The target is the endoribonuclease YbeY.

Target sequence: MNQVIDLQQKIQFDIAAICSYADSLSDAIAEAAGKTFSVAFISNERMKQLNSTFRGKDAATDVLSFPFEAQPFEPESDEIGDIVISAEQAQKQAAENGLSLEGEIKQLILHGVLHLCGYDHETDDGEMNARELELRDELGI

Starting minibinder: REFYRYFYSRDDGERVRIPSAEYYLFFILNLFSDDDDDVGDDTRGTRARLFARFLSRYLALLAYLQ

Here is the predicted structure of the unmutated complex.
Amino acid sequence: MNQVIDLQQKIQFDIAAICSYADSLSDAIAEAAGKTFSVAFISNERMKQLNSTFRGKDAATDVLSFPFEAQPFEPESDEIGDIVISAEQAQKQAAENGLSLEGEIKQLILHGVLHLCGYDHETDDGEMNARELELRDELGI
Amino acid sequence: REFYRYFYSRDDGERVRIPSAEYYLFFILNLFSDDDDDVGDDTRGTRARLFARFLSRYLALLAYLQ
């Protein structure tokens, strides 16, 4: 079961629907089958803090994805990583993209999960973009 | 010896490297340890599980490095 937690109070959304969606990704994505991930929703202030600490940027962003990399001393794990989303940034982008907030959140989570599964569109030949479009079509998002 | 996490930001697309200890500590201290105004027992329980998970990973890292 994937862990979804809302750590902010400015933006309201249906977290139960997002929990169900996150679990459906584990079923729909062969690369994530039998694996788990977490999603945390935070404020722009917390996202700005994360961005400043780890990227040296004094700004919020929409999503950060942190793959779990098993080290030599660690046993095999079904965890693939953690995703952190600014709910405020997602709301802004949903409006700009003509999407519902829930729809924007679902797209951000899908994108993040593909990174957790090892996709990297900076180093591939289009496989991540193609996989993302395929999955969005299958999931109706 | 140091261990690293990598992460992706959607806006720049490149992997960014961070020390694993800094990653775990930041989440422990700044995200999962703060009292939040959320009222559901599920939210508090989920925060406690994530706190314990990140703490366990951090302590395992420290034990290995010794």

Nothing here has been assayed, so every structure and every effect on binding is a model's prediction.

## Design 1: Around the strand loop

With S9->D and D11->E, the binder is predicted to grip YbeY about as tightly as the starting design. On the first strand, D9 replaces serine's hydrogen bond to target R55 with a salt bridge and also bonds to target T61. In the adjoining loop, E11 gives up those same partners. Both acids sit near the target's negative D62, so gains and costs may cancel. The start remains the working design.

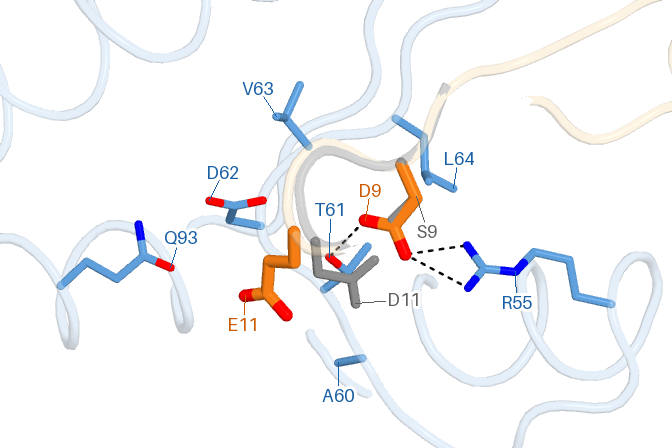
S9->D and D11->E near target R55, T61 and D62, with old side chains gray, new ones orange and target residues blue. In every panel, a dashed line is a polar contact in that particular model; the discussion ignores those that don't recur across predictions.

## Design 2: Loop and first helix

The D11->L, F26->N variant is predicted to bind far less tightly than the working design, and has no reliable pose. Leucine cannot reproduce D11's polar bonds to target R55 and T61. Small, polar asparagine is a poor substitute for the F26 ring, which lies against target Q49, L50, T53 and F54. Either loss could be responsible, and neither edit stays.

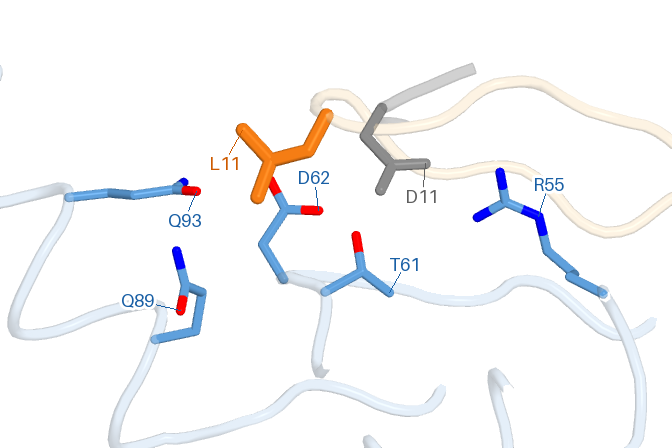
D11->L beside target R55, T61 and D62.

## Design 3: Second strand and second helix

When G13->H and R49->L are applied, binding should stay about the same. G13 only grazes the target, whereas H13 hydrogen-bonds to target H121. L49 still touches target Q3 but loses arginine's hydrogen bond to it. This may be an even trade, and the working design stands.

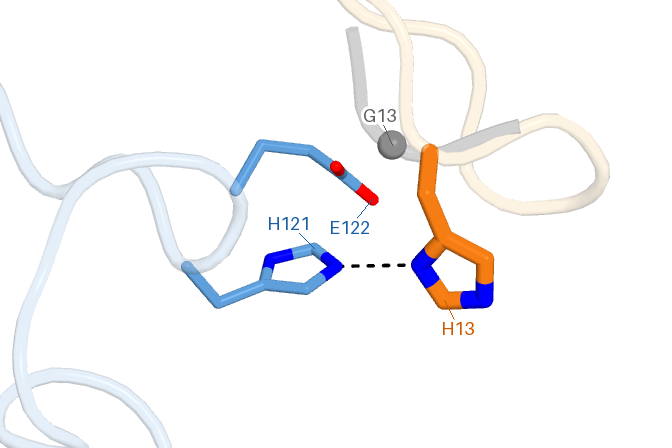
G13->H beside target H121 and E122.

## Design 4: Like-for-like charges

In the D38->E, R57->K variant, the predicted interaction is preserved. Binder position 38 is in a loop that hardly meets the target with either acid. On the second helix, K57 loses arginine's contact with target F68 but keeps the salt bridge to target E79, suggesting that charge is what counts here. Neither edit is kept.

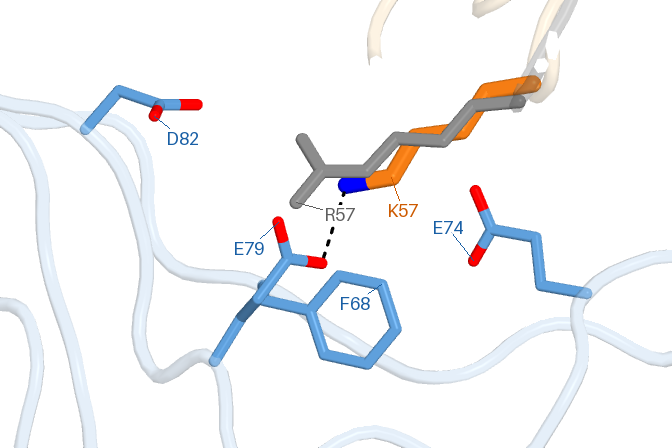
R57->K with target F68 and E79.

## Design 5: The first helix's face

For the binder carrying Y23->H and F27->M, predicted association is strongly disfavored relative to the working design, with no dependable pose. Both original rings rest on target F66. Y23 also hydrogen-bonds to target D82, and F27 touches target V84. A shorter histidine and a flexible methionine probably cover this oily surface poorly. Both edits are dropped.

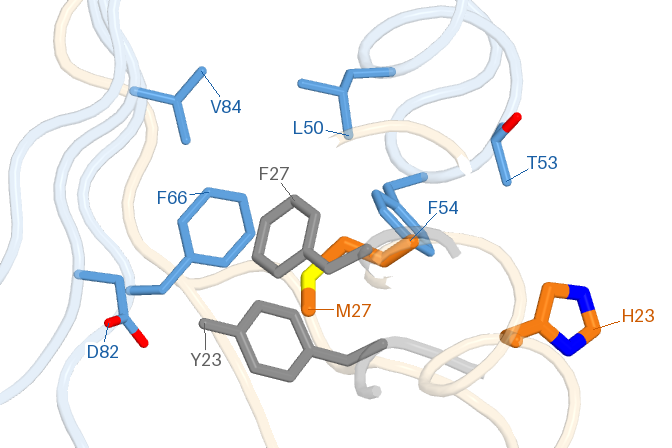
Y23->H and F27->M laid onto the earlier pose, near target F66, D82 and V84.

## Design 6: A strand and both helices

The binder bearing R5->I, F26->N and Y64->M is predicted to fall far short of the working design, and cannot be placed with confidence. The edits remove R5's side chain, which bonds to the backbone of target P67, and the rings facing target F54 and F73. F26->N is shared with design 2, making it a suspect, though it is never tried alone. Nothing carries forward.

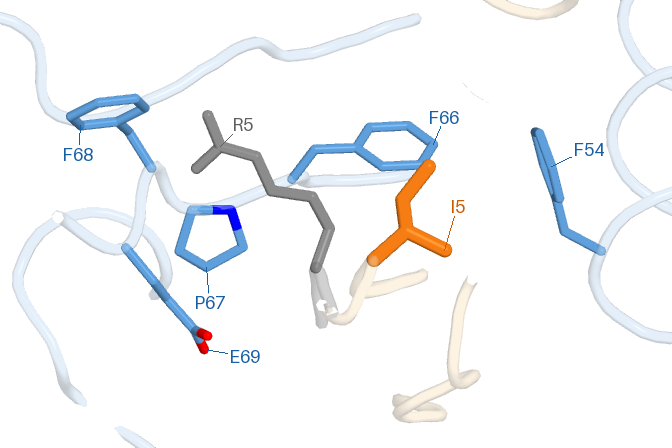
R5->I laid onto the earlier pose, near target P67 and F68.

## Design 7: Beside target F54

Once F7->L and E22->A are made, the binder is expected to grip far more tightly than the working design. On the first strand, L7 keeps phenylalanine's contacts with target R55, L64 and F66 but lets go of F54. On the first helix, A22 settles against that ring, which glutamate only brushed. Smaller nonpolar side chains may let strand and helix fit around it better, though the credit cannot be divided. This becomes the working design.

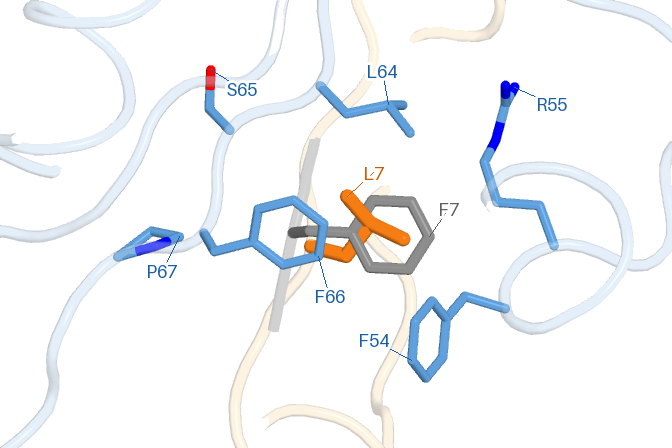
F7->L among target F54, R55, L64 and F66.

## Design 8: A glycine, a hydroxyl and a methyl

The Y6->G, F26->Y, V39->I variant is predicted to bind less tightly than the working design. G6 loses tyrosine's contact with target E69, and glycine tends to loosen a strand. Y26 keeps target L50 and F54 but loses Q49 and T53, perhaps because its hydroxyl shifts the ring. Binder position 39 has no lasting contact either way. All three edits are set aside.

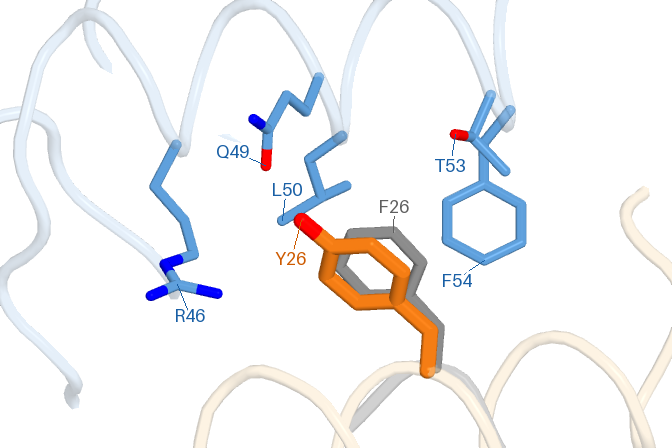
F26->Y against target Q49, L50, T53 and F54.

## Design 9: Positions 9 and 26

When S9->D and F26->Y are applied, binding should weaken relative to the working design. Y26 sheds the same contacts as before. D9 again engages target R55 and T61, but binder D11 loses its bonds to them and ends up near target D62. The neighboring acids may be competing, so the tyrosine cannot take all the blame. The working design is unchanged.

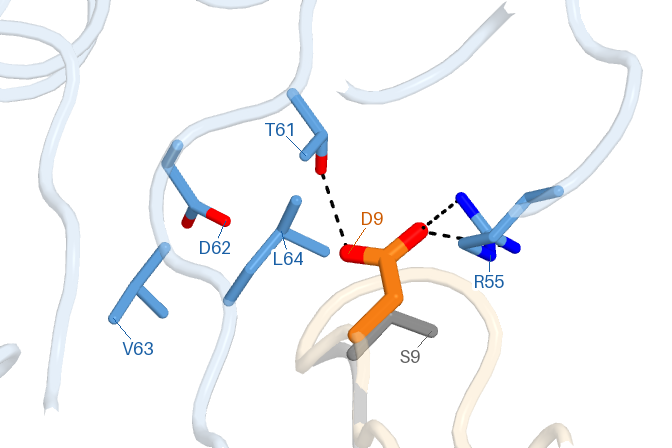
S9->D beside target R55, T61 and D62.

## Design 10: Along the second helix

In the R53->K, Y64->V variant, predicted binding holds roughly steady. K53 retains the salt bridge to target E79, while V64 keeps target F73 and loses P72. Apparently lysine supplies enough charge, and the helix end can manage without a ring. Neither edit is adopted here.

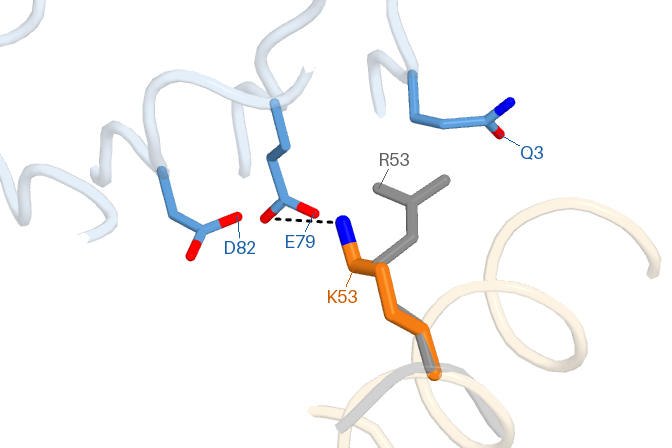
R53->K near target Q3, E79 and D82.

## Design 11: The end of the first strand

For the binder carrying Y8->H and R10->Y, association is predicted to be far less favorable than for the working design, and no trustworthy pose emerges. Y8 pairs its backbone with target S65 and lays its ring against target P67, H115 and D120. R10 reaches target V63, L108 and H111 and forms a salt bridge with D62. Tyrosine cannot supply that charge, and histidine offers a smaller ring, so either could unseat the strand. Both edits are discarded.

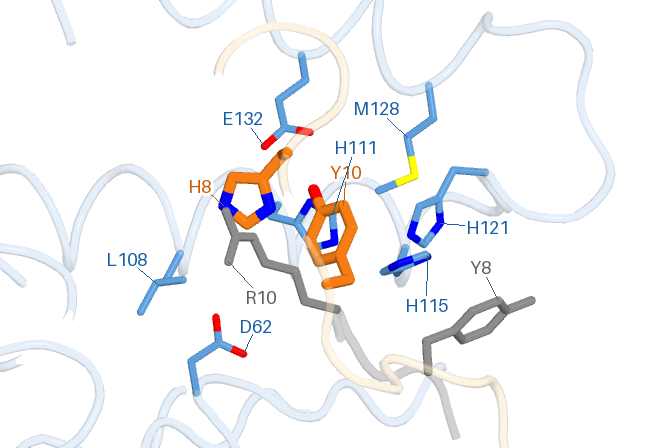
Y8->H and R10->Y laid onto the earlier pose, near target D62, L108, H111 and H115.

## Design 12: One edit on each strand

The binder bearing L7->W and E14->R is predicted to do far worse than the working design. W7 touches all of leucine's partners plus target F54, but contacts elsewhere vanish, including binder L31's with target R46. Its bulk may push the binder out of position, which would fit design 7. R14 also brings positive charge near target K57, another plausible cost. Neither edit survives.

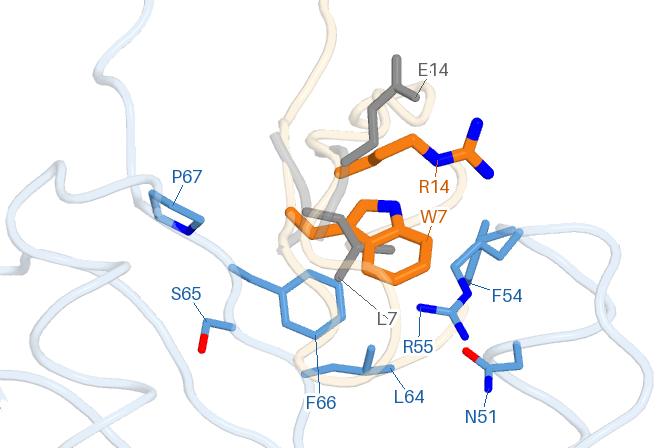
L7->W among target F54, R55, L64 and F66.

## Design 13: Around target R55

Once S9->D, D12->T and L62->M are made, the binder should grip about as tightly as the working design. T12 exchanges salt bridges to target R55 and K57 for a hydrogen bond to R55. Binder D9 and E14 now pair with that arginine while D11 lets go, so it seems simply to change partners. Binder position 62 stays clear of the target. The edits are not kept.

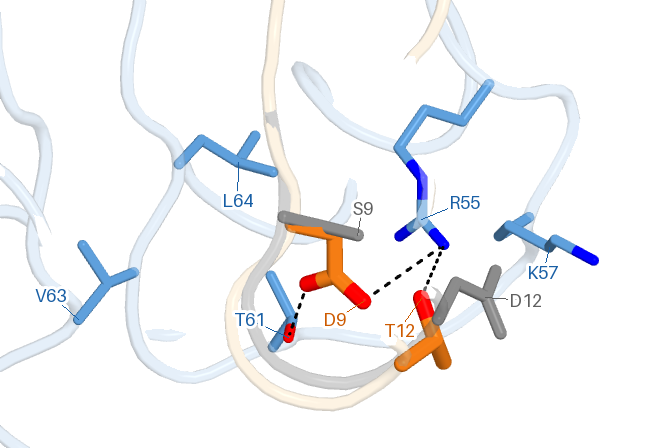
S9->D and D12->T near target R55, K57 and T61.

## Design 14: Aliphatic side chains on both helices

The L31->I, T46->L variant is predicted to bind more tightly than the working design. At the end of the first helix, I31 keeps target R46 and adds I42. On the second, L46 meets target Q3 and I5 as threonine did, but with a larger, oilier surface. Better nonpolar burial may outweigh the contacts its helix neighbors lose. Both edits join the working design.

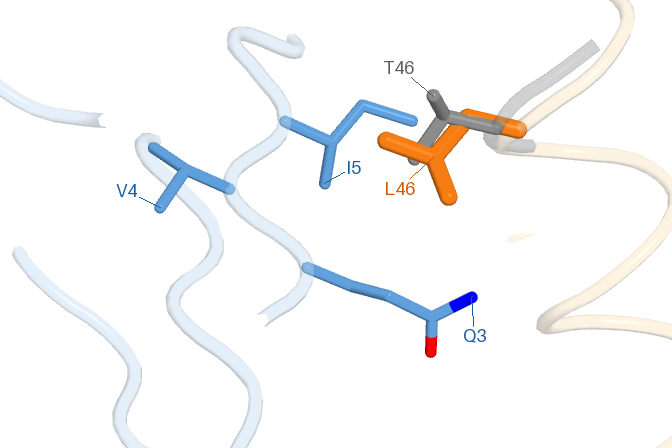
T46->L against target Q3, V4 and I5.

## Design 15: Three charged positions

When R5->M, D12->T and R53->K are applied, binding should strengthen over the working design. M5 gives up hydrogen bonds to the target backbone and lies against target F66 and E69, with the aromatic ring a natural partner for methionine. T12 bonds to target R55, which binder E14 again picks up, and K53 holds target E79. These last two edits appeared in neutral designs, hinting at M5 without isolating it. All three carry forward.

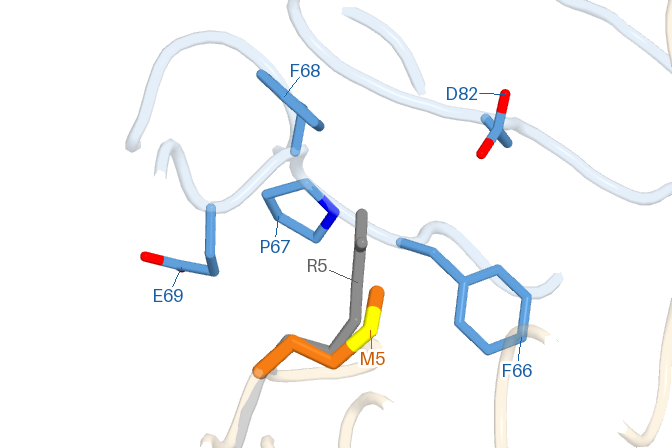
R5->M beside target F66, P67, F68 and E69.

## Design 16: Two loop phenylalanines

In the F3->I, F32->R variant, the predicted interaction is weaker than in the working design. I3 still meets target Q71 but no longer reaches F73, and R32 abandons phenylalanine's contact with target L7. New polar bonds elsewhere apparently fail to make up for the lost nonpolar contact. Both phenylalanines stay.

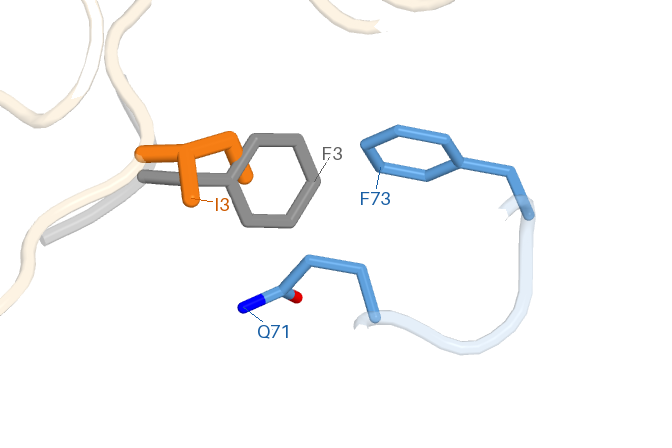
F3->I beside target Q71 and F73.

## Design 17: Long loop and helix end

For the binder carrying V39->I and Y64->A, predicted association is favored over the working design. I39 skims target Q9 just as valine did, and A64 still touches target F73. Elsewhere, binder D36 gains a hydrogen bond to target Q9 and binder R47 reaches target L7, while other contacts disappear. These shifts do not clearly explain the gain. This becomes the working design.

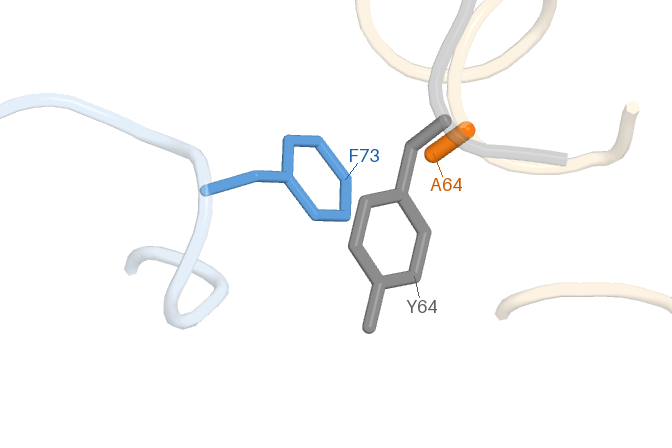
Y64->A beside target F73.

## Design 18: One edit on each helix

The binder bearing Y23->R and R57->L is predicted to fare far worse than the working design, with no credible pose. Arginine might pair with target D82, but it removes Y23's ring from target F66. Leucine cannot keep R57's salt bridge to target E79, which lysine preserved in design 4. Either could be costly, and both are dropped.

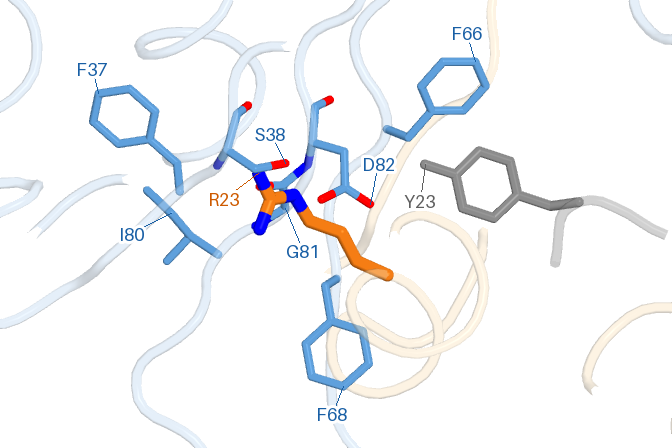
Y23->R laid onto the earlier pose, near target F66, F68 and D82.

## What YbeY wants from a binder

The best is design 17, which has a confidently modelled interface and is predicted to bind far better than the start. It carries R5->M, F7->L, D12->T, E22->A, L31->I, V39->I, T46->L, R53->K and Y64->A.

Final sequence: REFYMYLYSRDTGERVRIPSAAYYLFFILNIFSDDDDDIGDDTRGLRARLFAKFLSRYLALLAALQ

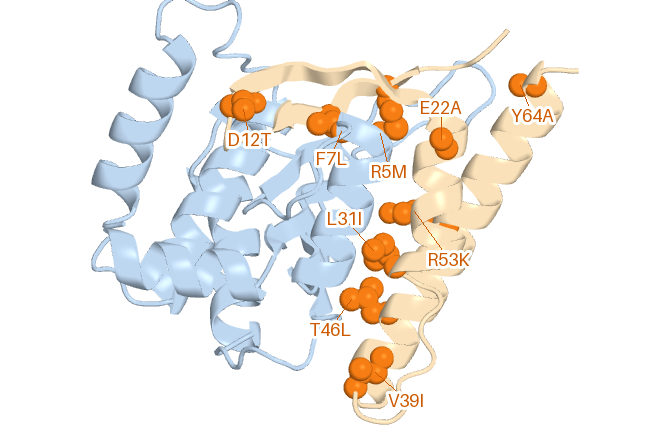
The final complex, with YbeY pale blue, the binder pale orange and side chains that differ from the start as orange spheres.

The predictions favor a nonpolar center over target L50, F54 and F66, with binder rings at Y23, F26 and F27 and smaller side chains at L7 and A22. Around it, they favor methionine at binder position 5, aliphatic residues at 31 and 46, and phenylalanines at 3 and 32. Alanine suffices at 64.

They also favor keeping binder Y8 paired with target S65 and binder R10 reaching target D62. Target R55 suits acids and hydroxyls, in several arrangements, across binder positions 9, 11, 12 and 14. Target E79 suits positive charge at binder positions 53 and 57, where lysine or arginine can serve.

Since the edits came in groups, these preferences are inferences. The predictions argue against a bulky ring at binder position 7, polar replacements for F26, positive charge near target K57, and giving up Y8, R10, Y23 or F27.